Mutating a minibinder against a phage gp6-like head-tail connector protein

The target was a phage gp6-like head-tail connector protein from Eubacteriales, or possibly one domain of it. Proteins of this family help join a phage's head to its tail.

Target sequence: MENILSEVKLSLGLSSSDKDELLLSLIGRWAQRVLNHINEKQLPAELEYIVTELTIARYNQLGSEGLNSENSDGVNISYNTNLLSLYTKDLDKWIKDNKTQSNSRVRMRLI

The starting design was a minibinder of 64 residues: SNKEIEKLMEELRRLAAEIGSESAQELLDFFFFFRNRIIKNEEQTIEILKIIIRILKKKKAKQQ

This is the structural model for those sequences.
Amino acid sequence: MENILSEVKLSLGLSSSDKDELLLSLIGRWAQRVLNHINEKQLPAELEYIVTELTIARYNQLGSEGLNSENSDGVNISYNTNLLSLYTKDLDKWIKDNKTQSNSRVRMRLI
Amino acid sequence: SNKEIEKLMEELRRLAAEIGSESAQELLDFFFFFRNRIIKNEEQTIEILKIIIRILKKKKAKQQ
């Protein structure tokens, strides 16, 4: 099984461990946000690509702006919200396809 | 397997305590998050433990 850190490093052309702490921090924060959105305890393997892609995108943003995660919480929140929104449709589709929850929305939609 | 994980866990806790910084404690907390939410098996557990221990060793070296 491929792990998220290895895929991120491959995509960024990183062969050393110099950025591993930053990358793990980004991976953990994105995984938490994805898990919160889908309301699950364990990150599904089929959603790992979203965490990988968000981590790559955030890492590249930090590099292009000269930021080292020392920016204000407000600025970080704006970047993270914008990036996550690109995957909202994918996450909602996963929820629809994989969470077989009985609920009243199905009955109300038939009306 | 189980004994290797126990040995690595003991080393992880010892390094985090020796460093004592908030960032070292955050790495310990990240291990448990990864273990509980992402990691699927013992081989992946060992791999991430080794990565975090390497990071902590670098942090300790910079303190000196």

The site was largely helical. Target residues L5, L24, I27, G28, A31 and L35 formed a mostly nonpolar surface, with acidic D18, D20 and E21 at one end and a loop containing K41, Q42 and L43 at the other. The binder met it mainly with its second and third helices. All structures and binding effects described here were predicted by computer, and none was measured. Each round mutated the parent sequence, meaning the best design so far, and was compared with it.

1. The first mutation was I51N, in the binder's third helix, where isoleucine packed against target L5. Predicted binding was greatly reduced, and the model could not place the variant reliably. Asparagine is close to isoleucine in size but polar, so it probably paid a price for leaving water with no hydrogen-bonding partner on the leucine.

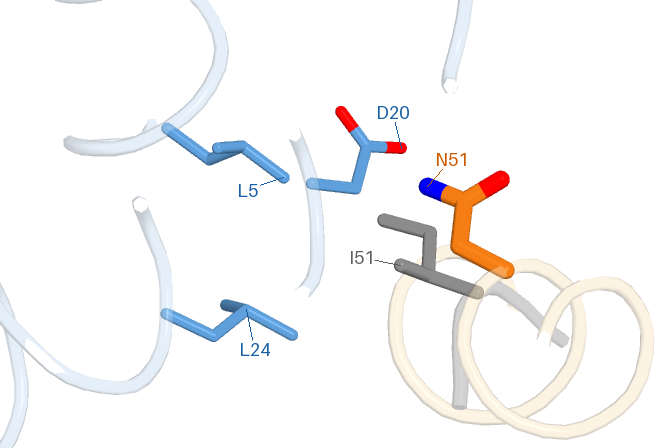
I51N laid onto the parent's pose near target L5, D20 and L24, with the old side chain gray, the new one orange and target residues blue. Throughout, dashed lines are the polar contacts of just the one model drawn; only those that persist from model to model count as bonds in the text.

2. N36S+R37L changed two neighbors in the second helix. N36 only grazed target K41 and Q42. R37 lay against target L35 and K41, hydrogen-bonded to the backbone of E40 and K41, and made a backbone-to-backbone hydrogen bond with L43. The modelled interaction got much weaker, with no dependable arrangement of the two chains. Leucine cannot form side-chain hydrogen bonds, but the loss could not be assigned to either mutation alone.

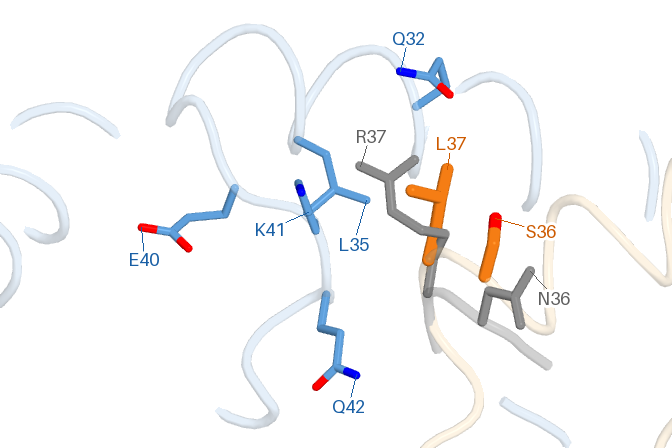
N36S+R37L beside target Q32, L35, E40, K41 and Q42.

3. K58R replaced a third-helix lysine that formed a salt bridge with target D18. Predicted binding was essentially unchanged, and the parent sequence was kept. Arginine preserved the bridge and added hydrogen bonds to target S17, including its backbone. Such bonds at an interface edge compete with water, which may explain why they brought no clear gain.

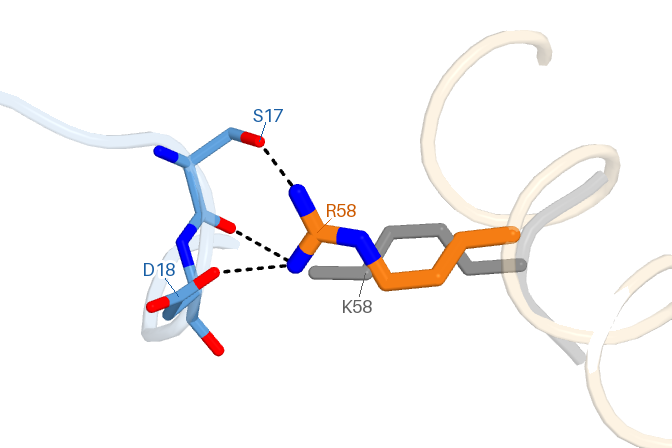
K58R with target S17 and D18.

4. In I38S+R54K, the second-helix isoleucine had rested on target A31 and L43, and the third-helix arginine had paired with target D20. The modelled interaction became far weaker and the binder's position uncertain. Lysine retained the positive charge, whereas serine gave up most of a hydrophobic side chain. That made I38S the likelier cause, though the two were not separated.

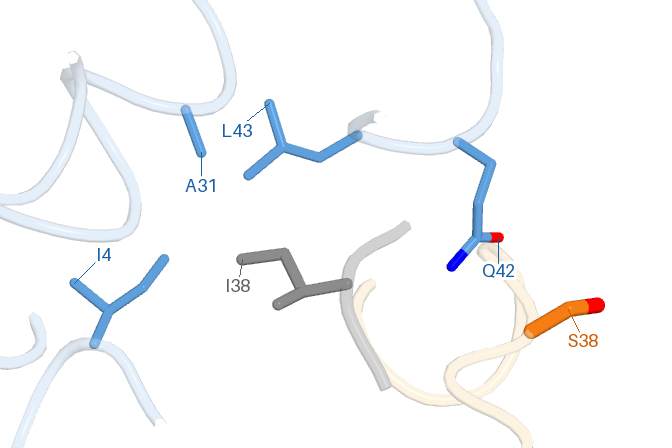
I38S laid onto the parent's pose, with target I4, A31, Q42 and L43.

5. R37E reversed the charge of the binder arginine that reached across target L35 to the loop. Predicted binding was sharply reduced, and no trustworthy complex emerged. Glutamate cannot donate hydrogen bonds to backbone carbonyls as arginine can, and its negative charge may have been unwelcome near those carbonyls and target E40.

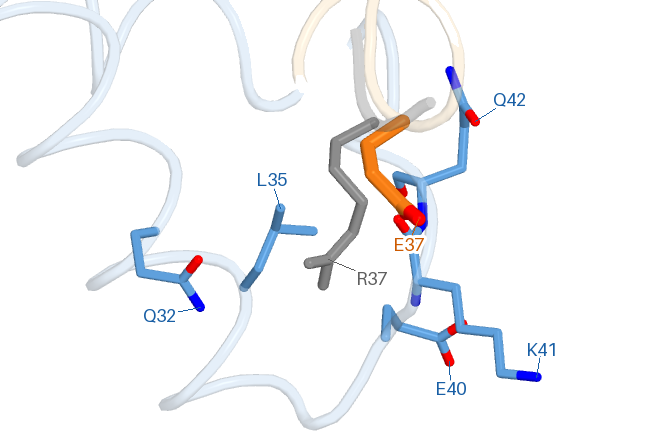
R37E laid onto the parent's pose, with target Q32, L35, E40, K41 and Q42.

6. R37M+E47A exchanged the same arginine for methionine, along with a third-helix glutamate that made only glancing contact with target S6. The modelled interaction got weaker, and the docking was again unreliable. A long, flexible side chain without polar groups may have suited the loop poorly, but the contribution of E47A was unknown.

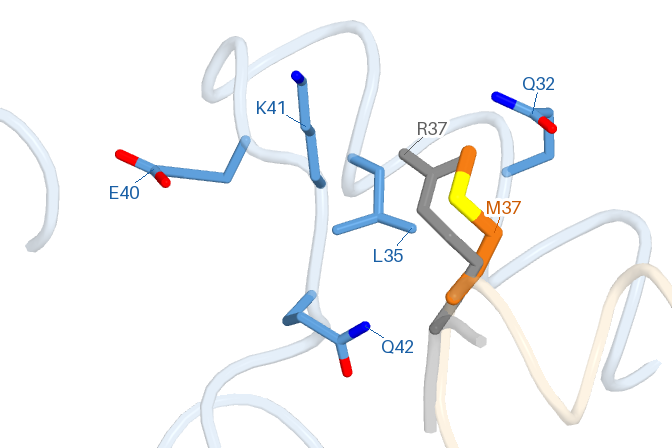
R37M near target Q32, L35, E40, K41 and Q42.

7. F34D altered the middle of the second helix, where phenylalanine covered target L24, I27 and G28. Predicted binding was heavily reduced, leaving no credible model of the complex. Glycine has no side chain and so lets a flat ring lie close to a helix. Aspartate probably left that space unfilled while putting a charge against nonpolar groups.

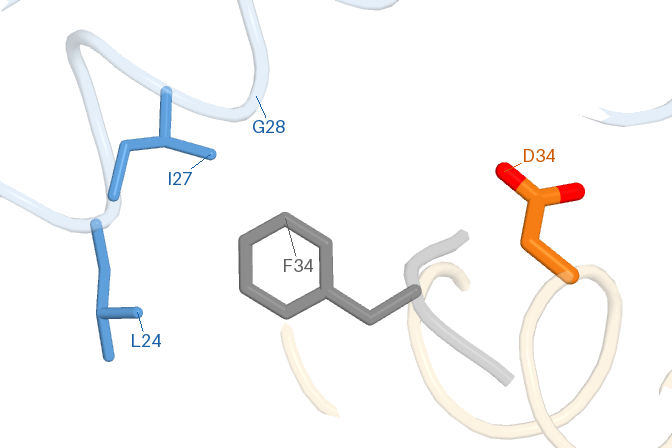
F34D laid onto the parent's pose, with target L24, I27 and G28.

8. I51H put histidine in place of the binder isoleucine that touched target L5. The modelled interaction got much weaker, and the binder could not be positioned with confidence. Taken with I51N, this suggested that the site tolerated polar groups poorly, whether on a small amide or a larger ring.

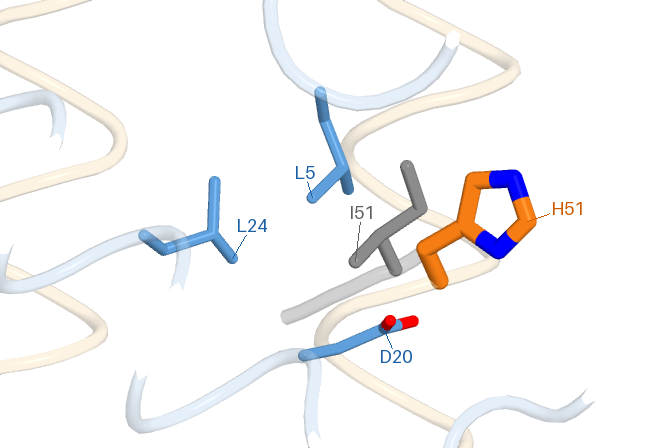
I51H with target L5, D20 and L24.

9. K59P lay late in the third helix, where lysine made a salt bridge with target E21. Predicted binding was strongly reduced and the geometry of the complex was left in doubt. Proline removes the charge and also lacks the backbone NH that a helix needs, so either the lost ion pair or a distorted helix could have been responsible.

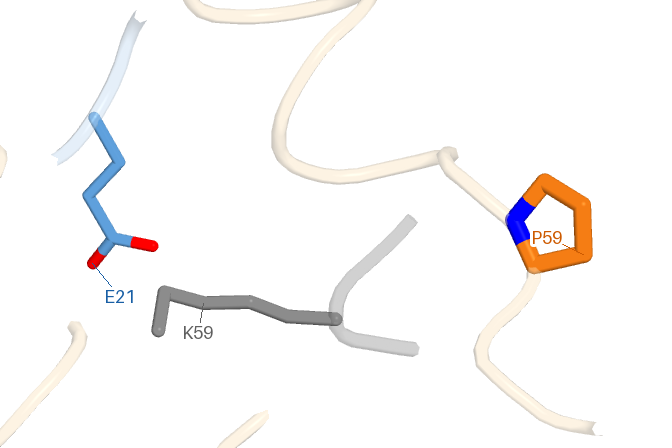
K59P laid onto the parent's pose beside target E21.

10. L27Y+Q44V combined mutations in both interface helices. L27 leaned on target E21, while Q44 just brushed target M1. The modelled interaction was far weaker, with no reliable placement. Tyrosine may have been too bulky for the leucine's position, and valine favors helices less than glutamine, but this round could not distinguish the two effects.

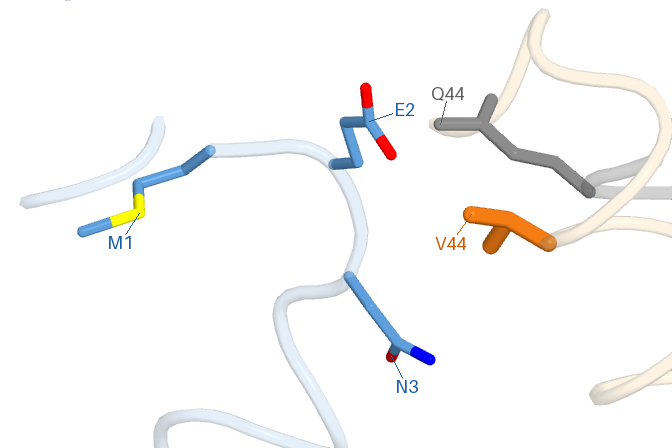
Q44V near target M1, E2 and N3.

11. F34T substituted a small, branched residue for the binder ring lying over target L24, I27 and G28. Predicted binding was reduced. Threonine made no consistent contact with the target. Binder F30 also lost its packing on target S25, and binder R37 its hydrogen bond to the K41 backbone. As with aspartate, a short side chain seemed unable to fill this space, and the ring had apparently helped seat its neighbors too.

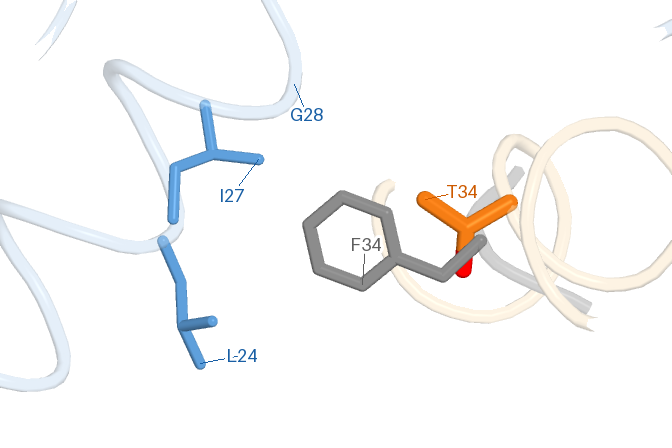
F34T with target L24, I27 and G28.

12. R37T shortened the binder residue that packed on target L35 and K41 and hydrogen-bonded to the loop. The modelled interaction got stronger, and this variant became the parent sequence. Threonine kept the packing on L35 and the backbone-to-backbone bond with L43, but gave up the contacts with E40 and K41. Elsewhere, binder E26 gained a salt bridge with target R29. Arginine's long reach was therefore dispensable. A compact side chain may have let the helix settle more favorably than arginine or the longer replacements tried earlier.

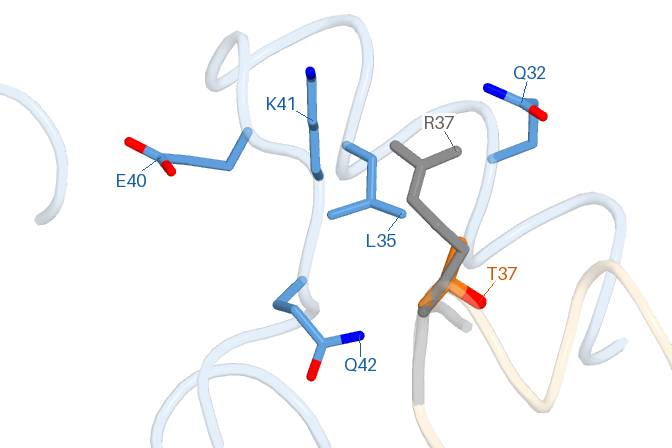
R37T with target Q32, L35, E40, K41 and Q42.

13. I38V removed one carbon from a binder isoleucine that, in the new parent sequence, touched target M1, I4 and L43. Predicted binding was reduced. Valine still met M1 and L43 but no longer reached I4. The position apparently needed isoleucine's length as well as its hydrophobicity, in keeping with the suspicion about serine in round 4.

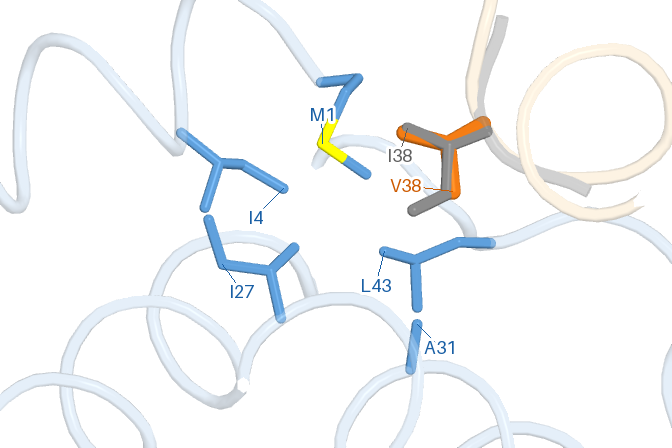
I38V among target M1, I4, I27, A31 and L43.

14. E42D+K60L changed two third-helix residues, neither in steady contact with the target. Predicted binding was improved, and both mutations were carried forward. The new residues made no steady contact either, and the only addition to the interface was an approach of like charges, binder E47 and target E2. The contacts did not explain the gain, and neither mutation could be credited alone.

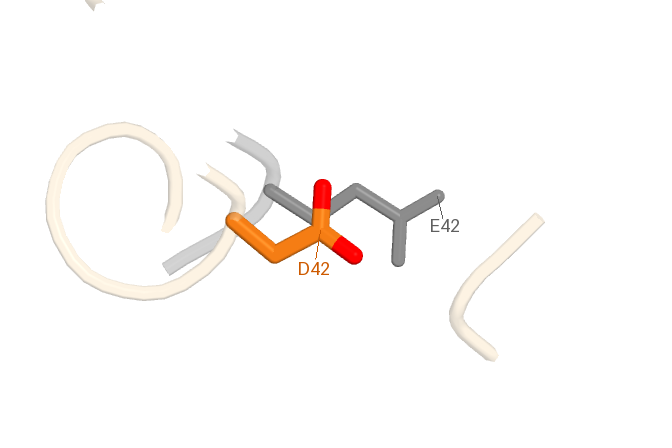
E42D, with no target residue close enough to be drawn.

15. F34L+T37Y altered two second-helix positions. F34 now packed on target M1, L24 and G28, while T37 touched L35 and shared a backbone hydrogen bond with L43. The modelled interaction got much weaker, and no convincing complex was obtained. Leucine may have covered the glycine less well than a ring, and tyrosine may have crowded the loop. Both ideas fitted earlier rounds, but neither was isolated here.

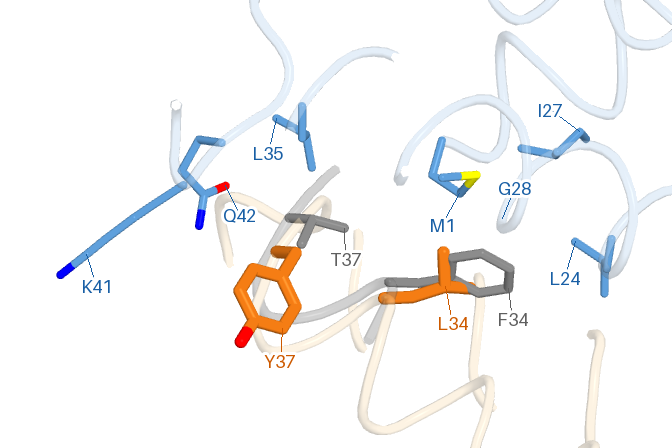
F34L+T37Y with target M1, L24, I27, G28, L35, K41 and Q42.

16. F30N replaced a second-helix phenylalanine that lay against target S25. The modelled interaction got stronger, making this the new parent sequence. Asparagine formed a hydrogen bond to the backbone of target L24. A large ring was perhaps a poor match for a small polar serine, whereas the amide found a specific partner, something it probably lacked at position 51.

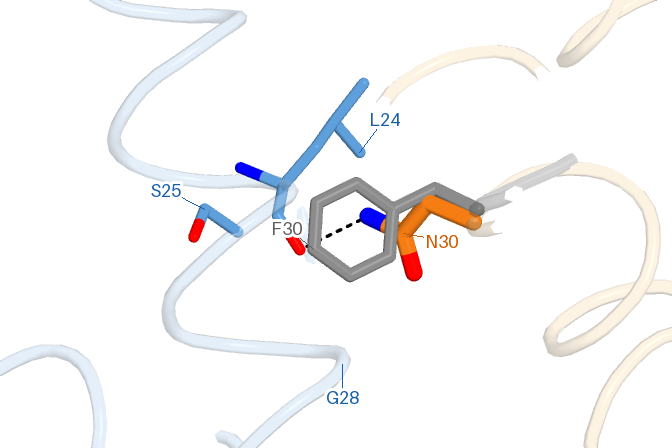
F30N with target L24, S25 and G28.

17. L27Y, this time alone, enlarged the binder residue packed against target E21. Predicted binding was greatly reduced. Tyrosine both packed on E21 and hydrogen-bonded to it, but binder N30 lost its bond to the L24 backbone. The bulkier ring probably displaced this part of the helix. Since round 10 came before N30 was introduced, crowding was a better common explanation than the loss of that one bond.

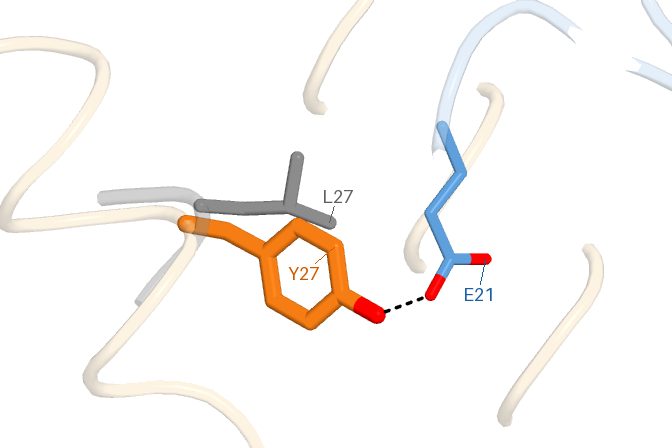
L27Y beside target E21.

18. N30Y+F33L replaced the binder asparagine bonded to the target L24 backbone and the phenylalanine spanning target G28, A31 and Q32. Predicted binding was reduced, so the parent sequence stayed. Tyrosine packed on S25 and G28 and hydrogen-bonded to target R29 in place of L24, while leucine kept G28 and Q32 but lost A31. The return of a ring at position 30, the smaller footprint at 33, or both could have accounted for the decline.

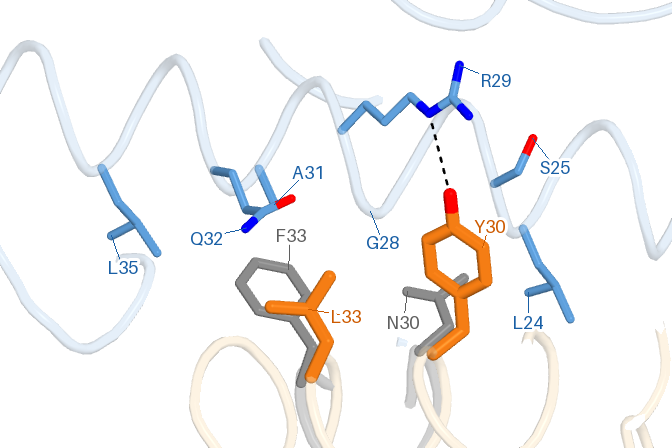
N30Y+F33L with target L24, S25, G28, R29, A31, Q32 and L35.

The best design was the one from round 16, carrying F30N+R37T+E42D+K60L. Its predicted binding was greatly improved over the start, and its interface was modelled with confidence.

Final sequence: SNKEIEKLMEELRRLAAEIGSESAQELLDNFFFFRNTIIKNDEQTIEILKIIIRILKKKLAKQQ

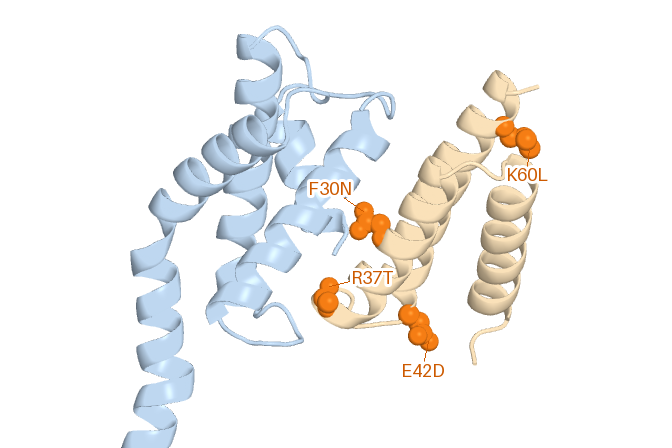
The final complex, with the target pale blue, the binder pale orange and the side chains that differ from the start as orange spheres.

Against this target, the predictions favored a well-filled hydrophobic center. Binder F34 laid a ring over target L24, I27 and G28, I38 supplied a full-length aliphatic side chain by M1 and L43, and I51 met L5. F33 extended the cover over G28, A31 and Q32, though it was never mutated alone. Around this center they favored modest side chains: leucine at 27 against target E21, asparagine at 30 bonded to the L24 backbone, and threonine at 37 beside L35 and the loop. Positive residues at 58 and 59 complemented target D18 and E21, with lysine and arginine serving about equally at 58.

The predictions disfavored polar residues at 34 and 51, shortening at 38, glutamate at 37, tyrosine at 27 and proline at 59. Extra hydrogen bonds did not by themselves improve predicted binding, and the fit of each side chain to its space appeared to matter more.